# Side-chain replacements in a minibinder for a bacterial acetyltransferase

The starting design is a helical minibinder of 75 residues, set against [ribosomal protein bS18]-alanine N-acetyltransferase from Bacillota.

Target: MTVNMRLMREEDLDAVAEIEKLSFPTPWSRDIYKEELTENKFAHYYVIENNQGVVGFIGAWIIFDEIQVTNFAVLPSERTRGYGHMLFQYLINKALLKGGRLMSLEVRESNVAAQKLYQSFGLKKAGIRKRYYTDNNEDAIVMWVEL

Starting binder: MSLYDQLLAAGFSKEETEAFLKDPDKSLDAAYAEVKRKMSSGSAAERAEAKKKAKVLKEVIFSLLRSRIEDNRNQ

Modelled complex:
Amino acid sequence: MTVNMRLMREEDLDAVAEIEKLSFPTPWSRDIYKEELTENKFAHYYVIENNQGVVGFIGAWIIFDEIQVTNFAVLPSERTRGYGHMLFQYLINKALLKGGRLMSLEVRESNVAAQKLYQSFGLKKAGIRKRYYTDNNEDAIVMWVEL
Amino acid sequence: MSLYDQLLAAGFSKEETEAFLKDPDKSLDAAYAEVKRKMSSGSAAERAEAKKKAKVLKEVIFSLLRSRIEDNRNQ
Repeated sequence: MTVNMRLMREEDLDAVAEIEKLSFPTPWSRDIYKEELTENKFAHYYVIENNQGVVGFIGAWIIFDEIQVTNFAVLPSERTRGYGHMLFQYLINKALLKGGRLMSLEVRESNVAAQKLYQSFGLKKAGIRKRYYTDNNEDAIVMWVEL
Repeated sequence: MSLYDQLLAAGFSKEETEAFLKDPDKSLDAAYAEVKRKMSSGSAAERAEAKKKAKVLKEVIFSLLRSRIEDNRNQ
């Protein structure tokens, strides 16, 4: 077995927290993810794993037909293997089954790699949130697609 | 406009609106399920009414979820 994607579980949270810490300057805590899994019925979180364990995750809130991508990360040492593309496609497929149609997200203006990935799925720039990221006051690009 | 006024304008009863403000986690779940059901299986009139409610509920739910993340992310 080389790669598997599935629902995130509580037993994944140590690995998820490590990926978060390595990926973001203002990471979500383990407790936030636990609350998302156990208390937020609108939340849908998935992991990608290989022979070494969980190497990435993606999550969204799905409310009626609207999908808001919340967090999306691949372990930095594993990024050149297409796992990000696999995860994003997996989320889209699952969200469509749940009636999701309108997808949006925020992404750092400086995160060109993520923006290119999102554009490859048809997301387009729809707006800017000024000084959205509190660590460095960077603007967020709002990206959007109708699936 | 207040959350109370927004919910009333969307067609929620006074009783439903007061329940949302008192215990949002429980009462929003019931309202979400009911609106979702009517949007997919209601009459044309029921679907139109449910779409108005859905617009307000969606905004309320996203706002509540964002505030929980924002409050916890930096502490």

All structures and binding effects here are computed predictions, not laboratory measurements.

Binder helix 3 lays Y32, V35 and M39 against target F64, while its D29 pairs with target K41. Helix 4 runs I61, F62, L65 and I69 across a hydrophobic surface formed by target F42, I63, W61 and W28. On that helix, K58 makes salt bridges to target D65 and E66, and N72 rests on target I32.

Each variant is made from, and compared with, the best design so far, called the working design. Replacements are always in the binder.

## D29L+L65Y+N72W+R73F

Would D29L+L65Y+N72W+R73F make the binder better?

Prediction: Probably not; it looks far worse. No reliable pose emerges. Leucine cannot keep the salt bridge to target K41, and three aromatic rings arrive on helix 4, one where L65 fits against target F42 and W61. Crowding is plausible, but no single replacement can be blamed.

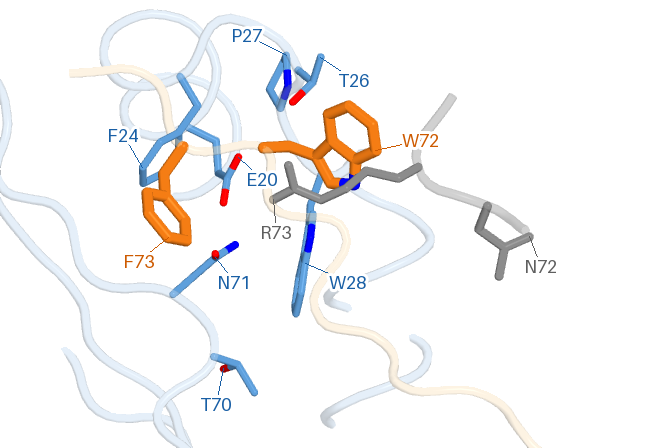
R73F and N72W laid onto the earlier pose, with old side chains gray, new ones orange, and target E20, F24, T26, P27, W28, T70 and N71 blue. Each close-up shows one of several predicted models, with close polar atoms joined by dashes; the text goes by what most predictions agree on, which may be fewer bonds.

## Y32F+L65P+R68K+N72D

Should Y32F+L65P+R68K+N72D be avoided?

Prediction: Yes, modelled binding drops sharply, and the binder cannot be placed with confidence. Proline probably disrupts helix 4 where it meets target F42 and W61. Phenylalanine also lacks the hydroxyl that lets binder Y32 hydrogen-bond to the backbone of target F64.

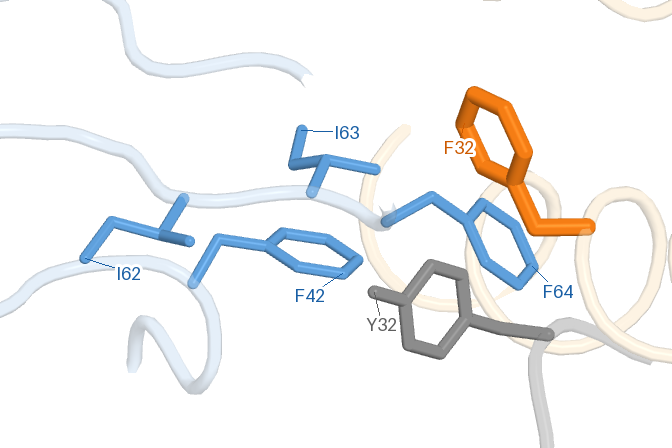
Y32F beside target F42, I62, I63 and F64.

## K36E+N72E

Would the K36E+N72E variant lose grip on the target?

Prediction: No, its expected grip stays about the same. Binder E36 settles against target F64 as binder M39 leaves it. Binder E72 still reaches target I32, though it brings a negative charge near target E35.

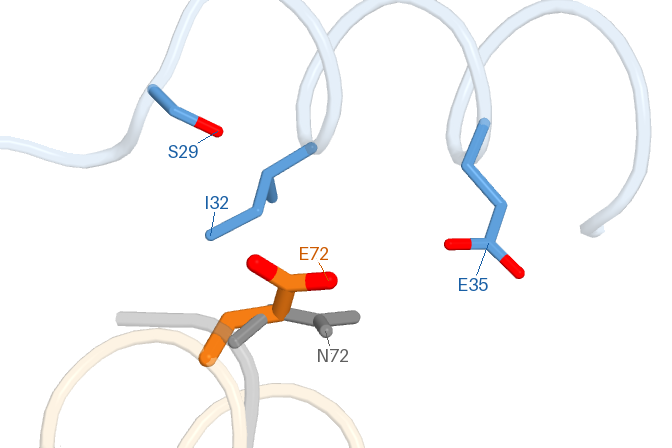
N72E with target S29, I32 and E35.

## L65I+R73A

Should L65I+R73A bind worse than the working design?

Prediction: Yes, it is expected to bind worse. Binder I65 keeps target F42 and W61 and adds N40, while A73 gives up only glancing contacts. With other contacts gained nearby, the interface does not explain the decline. Isoleucine's branching near the backbone may suit this helix less well than leucine.

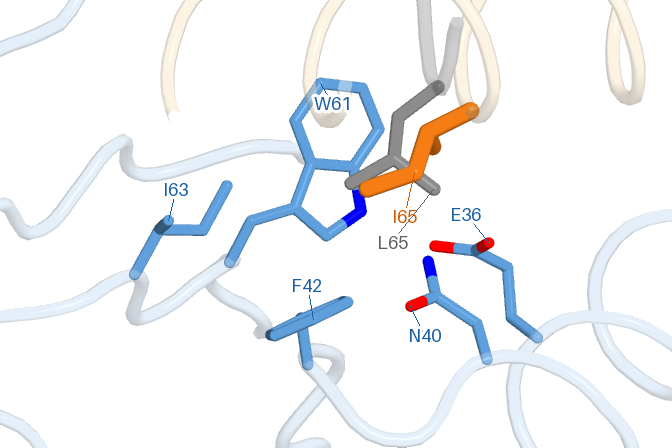
L65I among target E36, N40, F42, W61 and I63.

## D29E+K38A+M39L+I69L

Up, down or flat: where does binding go after D29E+K38A+M39L+I69L?

Prediction: Computed binding is flat. Binder L39 still meets target F64, and L69 still covers target W28 and W61, so similar hydrophobic side chains appear to do similar jobs. Binder E29 touches target K41 without the salt bridge, and position 38 makes no lasting contact.

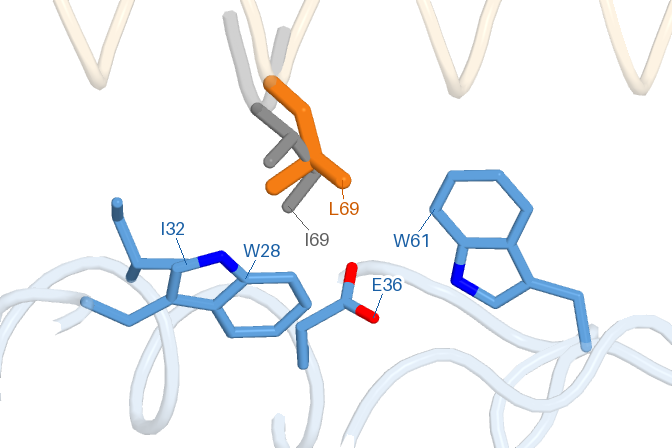
I69L near target W28, I32, E36 and W61.

## I69L+R73K

With I69L+R73K, would the complex be more or less stable?

Prediction: About equally stable in the model. Binder L69 adds target I32 to its two tryptophan partners, and K73 lies against target W28, which arginine only grazed. These additions bring no clear gain, so the starting design remains the working design.

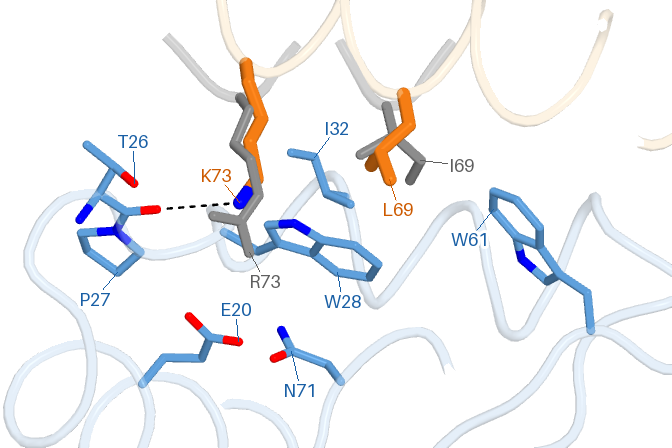
I69L and R73K with target E20, T26, P27, W28, I32, W61 and N71.

## F20I+N72L

Would F20I+N72L improve the binder?

Prediction: Probably, yes. Binder N72 touched target I32; leucine lies against both I32 and E35 of that target helix. A nonpolar side chain should suit an isoleucine partner better, and leucine also favors a helix more than asparagine does. Position 20 has no lasting target contact before or after, so N72L is the likelier cause, though it is not isolated. Both replacements enter the working design.

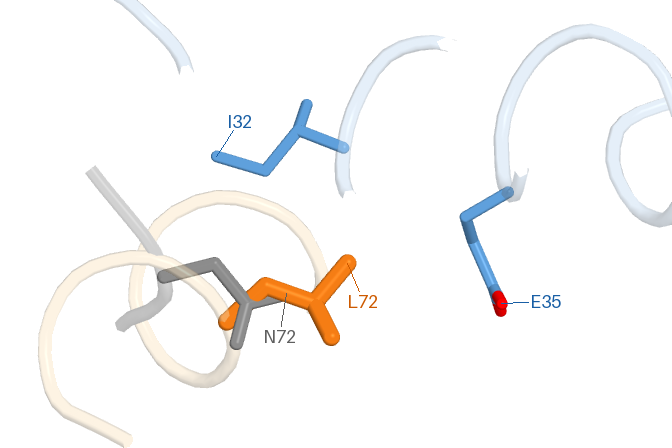
N72L beside target I32 and E35.

## S63A+R68K+I69L+R73K

Is S63A+R68K+I69L+R73K a combination to avoid?

Prediction: No, it boosts predicted binding. Binder K68 keeps the salt bridge that R68 makes to target E35 in the working design, and also lies along that glutamate. Binder L69 trades target E36 for the nonpolar I32. Binder K73 keeps target W28 but gives up I32 and hydrogen bonds to T26, while A63 stays out of contact.

I69L+R73K was neutral earlier, so the gain may come from K68, from helix-favoring alanine, or from having L72 alongside. All four replacements are carried forward.

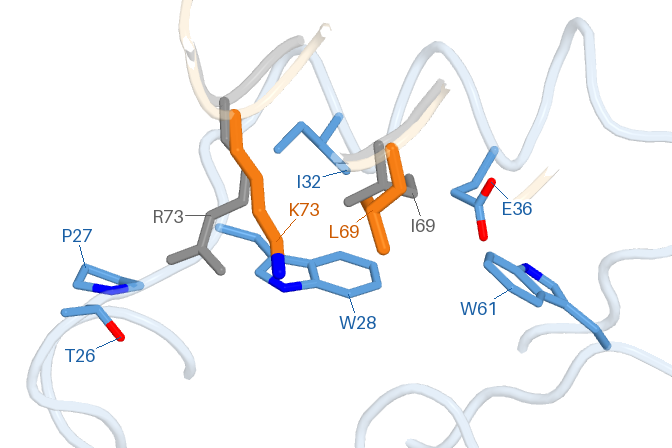
I69L and R73K near target T26, P27, W28, I32, E36 and W61.

## D29N+R66Q+L69A+K73F

Would D29N+R66Q+L69A+K73F loosen the binder's grip?

Prediction: Yes, the modelled grip loosens greatly, leaving no dependable pose. Alanine is probably too short to cover target W28, I32 and W61 as L69 does. The charge that pairs with target K41 also goes, as does the arginine that lies on target W61 and hydrogen-bonds to target Q68.

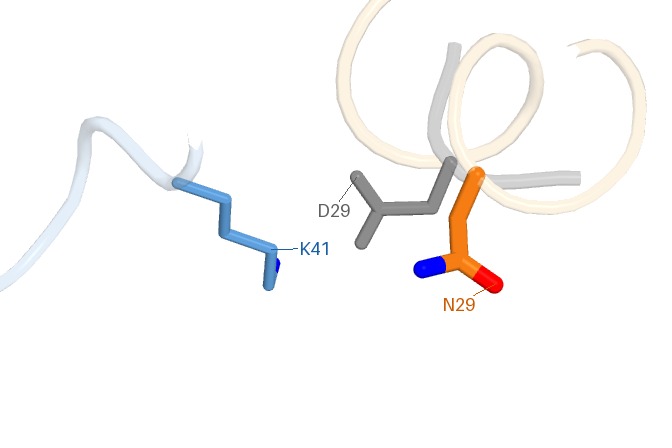
D29N laid onto the earlier pose, beside target K41.

## L28Q+D29E+K36Q+F62Y

Should L28Q+D29E+K36Q+F62Y bind less well than the working design?

Prediction: No, about the same binding is expected. Binder Y62 retains target W61, I63 and Q68, and E29 keeps the salt bridge to target K41. Positions 28 and 36 were marginal contacts already. Binder Y32 loses its hydrogen bond and some packing, perhaps offset by a new salt bridge from binder D23 to target K41.

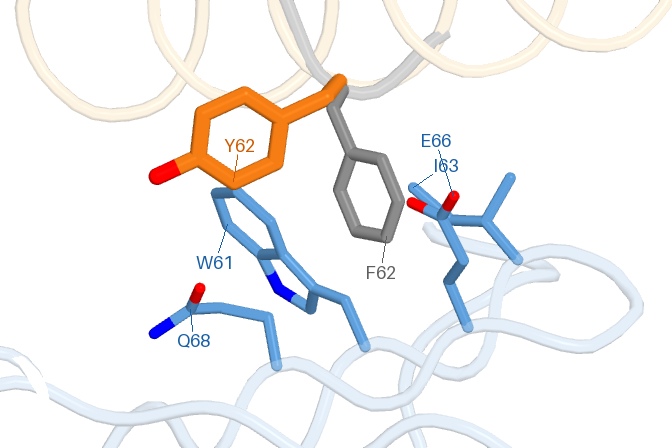
F62Y with target W61, I63, E66 and Q68.

## S13T+D29E+K68R+L72N

Is binding up, down or flat after S13T+D29E+K68R+L72N?

Prediction: Computed binding is down, and the binder shifts. Binder N72 leaves target I32 and E35, and binder L69 also loses target I32. Binder R68 pairs with target E35 and E36, E29 loses the salt bridge to target K41, and T13 stays out of contact. Although four things change, the result supports leucine at 72.

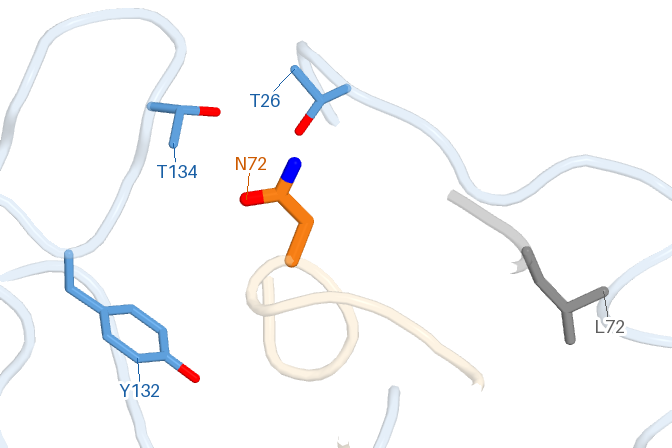
L72N with the old binder laid onto the new pose, near target T26, Y132 and T134.

## D29V+L69P

Would D29V+L69P leave the complex more or less stable?

Prediction: Far less stable in the model. Binder P69 no longer holds target W28, I32 or W61, and the pose moves. Proline lacks a backbone hydrogen-bond donor and probably distorts helix 4. Valine forfeits the salt bridge to target K41, but an earlier variant tolerated that loss, making proline the stronger suspect.

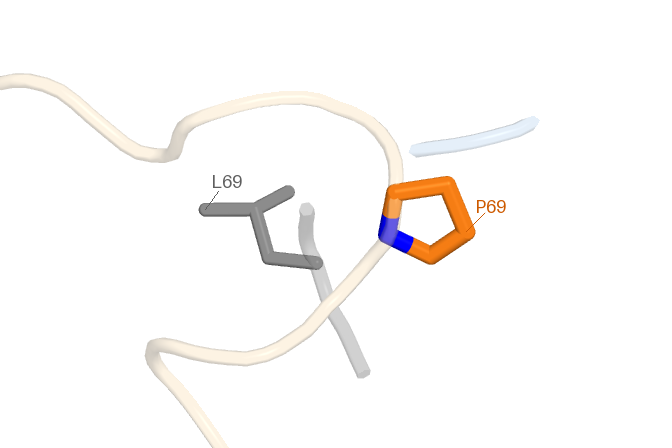
L69P with the old binder laid onto the new pose and no target residue near enough to draw.

## L28V+M39W

Would L28V+M39W make a better binder?

Prediction: Probably not; it looks worse. Binder V28 gains target F42 and F64, but W39 fails to keep methionine's contact with target F64, and binder Y32 loses target F42 and I63. Each kind of loss was tolerated before, so the cost may lie in combining them or in tryptophan's bulk.

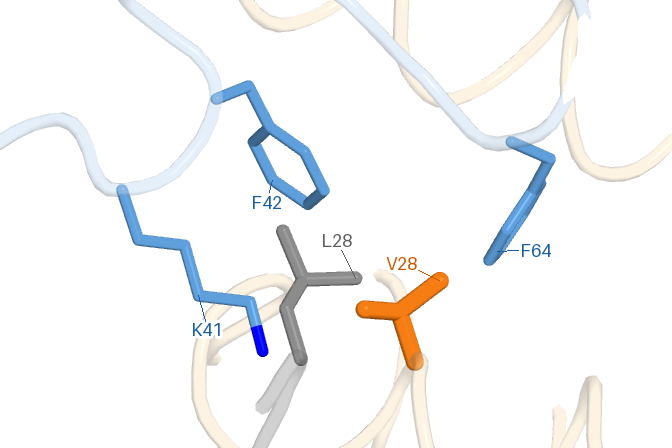
L28V beside target K41, F42 and F64.

## L28I+F62M+L65F+K68A

Should L28I+F62M+L65F+K68A be avoided?

Prediction: Yes, predicted binding falls steeply, and no trustworthy pose remains. Position 62 loses the ring that lay against target W61 and I63, position 65 gains a ring that may not fit, and alanine cannot pair with target E35. Their separate costs are unknown.

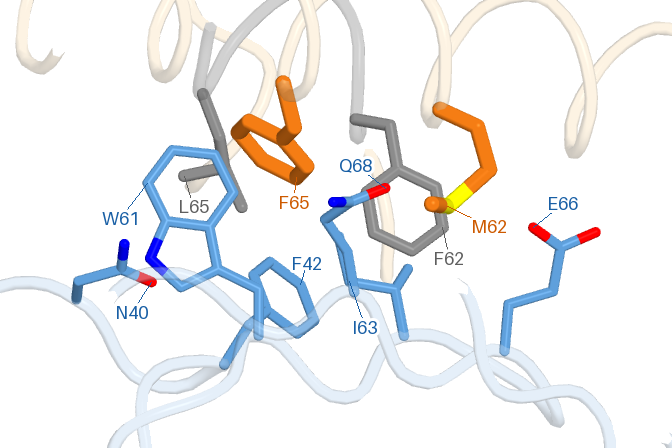
F62M and L65F with target N40, F42, W61, I63, E66 and Q68.

## S13T+L64Y

If S13T+L64Y were made, would the binder lose grip?

Prediction: No, its computed grip is about unchanged. Neither position holds on to the target before or after, which probably explains why even a large tyrosine is tolerated right beside binder L65.

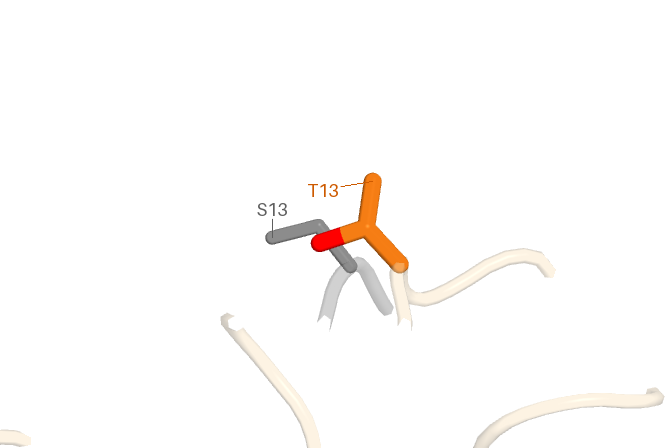
S13T, with no target residue close enough to show.

## I61E+L65F+R66Y+L69E

Compared with the working design, should I61E+L65F+R66Y+L69E bind worse?

Prediction: Yes, far worse binding is expected, with no credible pose. Glutamates replace the side chains covering target F42 and I63 and target W28, I32 and W61. Burying charge on such nonpolar surfaces is generally costly, and the two new rings may add crowding.

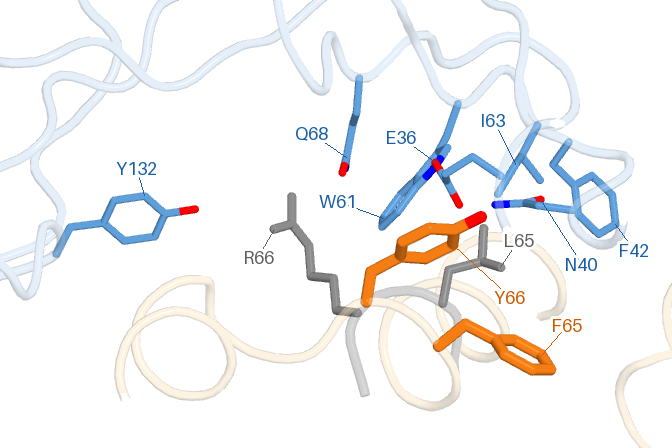
R66Y and L65F laid onto the earlier pose, with target E36, N40, F42, W61, I63, Q68 and Y132.

## Y32H+L65Q

Up, down or flat: what does Y32H+L65Q do to binding?

Prediction: Modelled binding is far down. Binder H32 still touches target F64 but loses the backbone hydrogen bond along with target F42 and I63. Binder V35 and M39 also leave target F64. Binder Q65 keeps leucine's partners and hydrogen-bonds to target N40, yet a polar amide probably suits that aromatic site poorly.

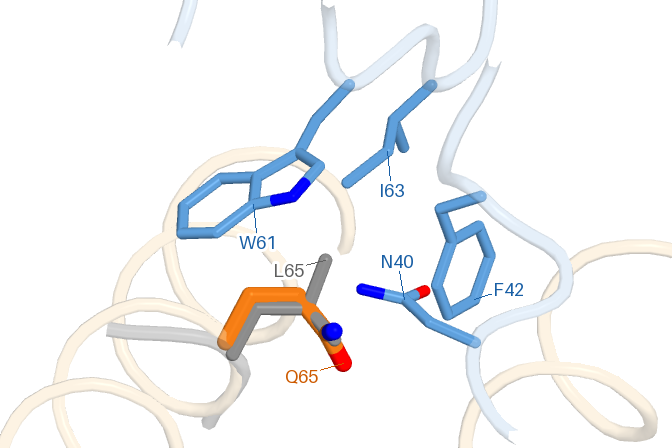
L65Q among target N40, F42, W61 and I63.

## Y32W+K58H+F62Y+L69V

With Y32W+K58H+F62Y+L69V, would the complex gain or lose stability?

Prediction: It is predicted to be much less stable. Binder H58 hydrogen-bonds to target D65 and the I63 backbone, but the mostly uncharged histidine loses lysine's salt bridges to target D65 and E66. Binder W32 loses target F42, I63 and the bond to the F64 backbone, and the shorter V69 misses target I32. F62Y appeared in a neutral variant, so it is less suspect.

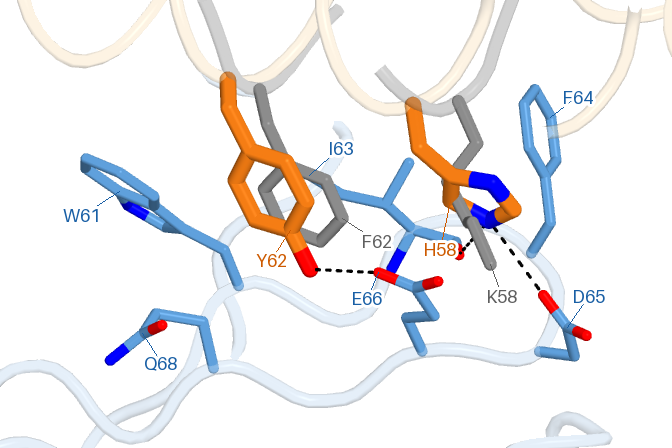
K58H and F62Y near target W61, I63, F64, D65, E66 and Q68.

## Y32F+F62Y+L65V+R66H

Would Y32F+F62Y+L65V+R66H improve the binder?

Prediction: Probably not; it looks far worse, and its placement is uncertain. Position 32 loses its hydroxyl, valine has less reach toward target F42 and W61, and histidine may fall short of target Q68. Any of these could contribute.

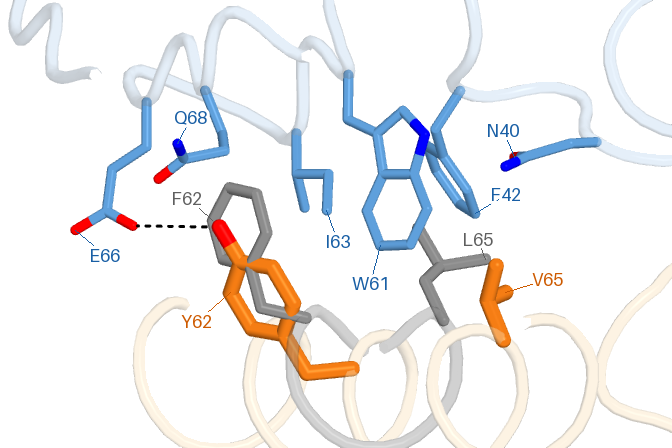
F62Y and L65V with target N40, F42, W61, I63, E66 and Q68.

## F20I+S63A+R68K+I69L+N72L+R73K

The best design combines F20I+N72L with S63A+R68K+I69L+R73K. It is predicted to bind far better than the start, through a confidently modelled interface.

Final binder: MSLYDQLLAAGFSKEETEAILKDPDKSLDAAYAEVKRKMSSGSAAERAEAKKKAKVLKEVIFALLRSKLEDLKNQ

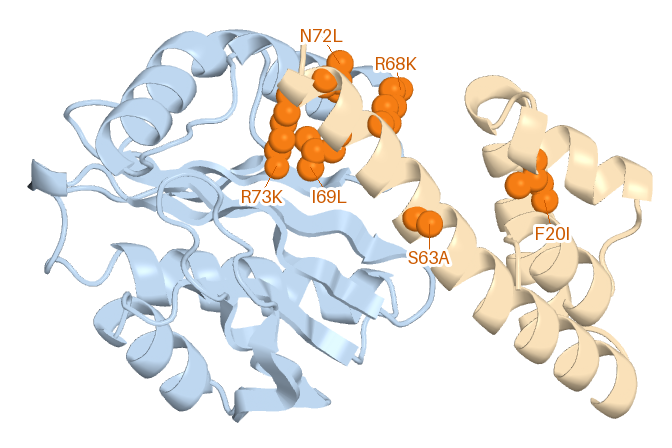
The whole final complex, with the target pale blue, the binder pale orange and side chains that differ from the start as orange spheres.

## What this target wants from a binder

The predictions favor a hydrophobic stripe along binder helix 4: I61, an aromatic ring at 62, leucine at 65, and leucine or isoleucine at 69, together covering target F42, I63, W61 and W28. Leucine at 72 extends the stripe over target I32. Every variant that replaces L65 fares worse, though none changes it alone.

Around the stripe, they favor binder Y32 at target F64, K58 at target D65 and E66, R66 at target W61 and Q68, and K68 at target E35. Binder position 29 accepts aspartate or glutamate beside target K41, and position 39 accepts methionine or leucine.

The predictions argue against proline in helix 4, charged or undersized side chains at the center of the stripe, rings at 65, and replacing Y32 or R66. Because the replacements all come in groups, these preferences for single positions remain inferences.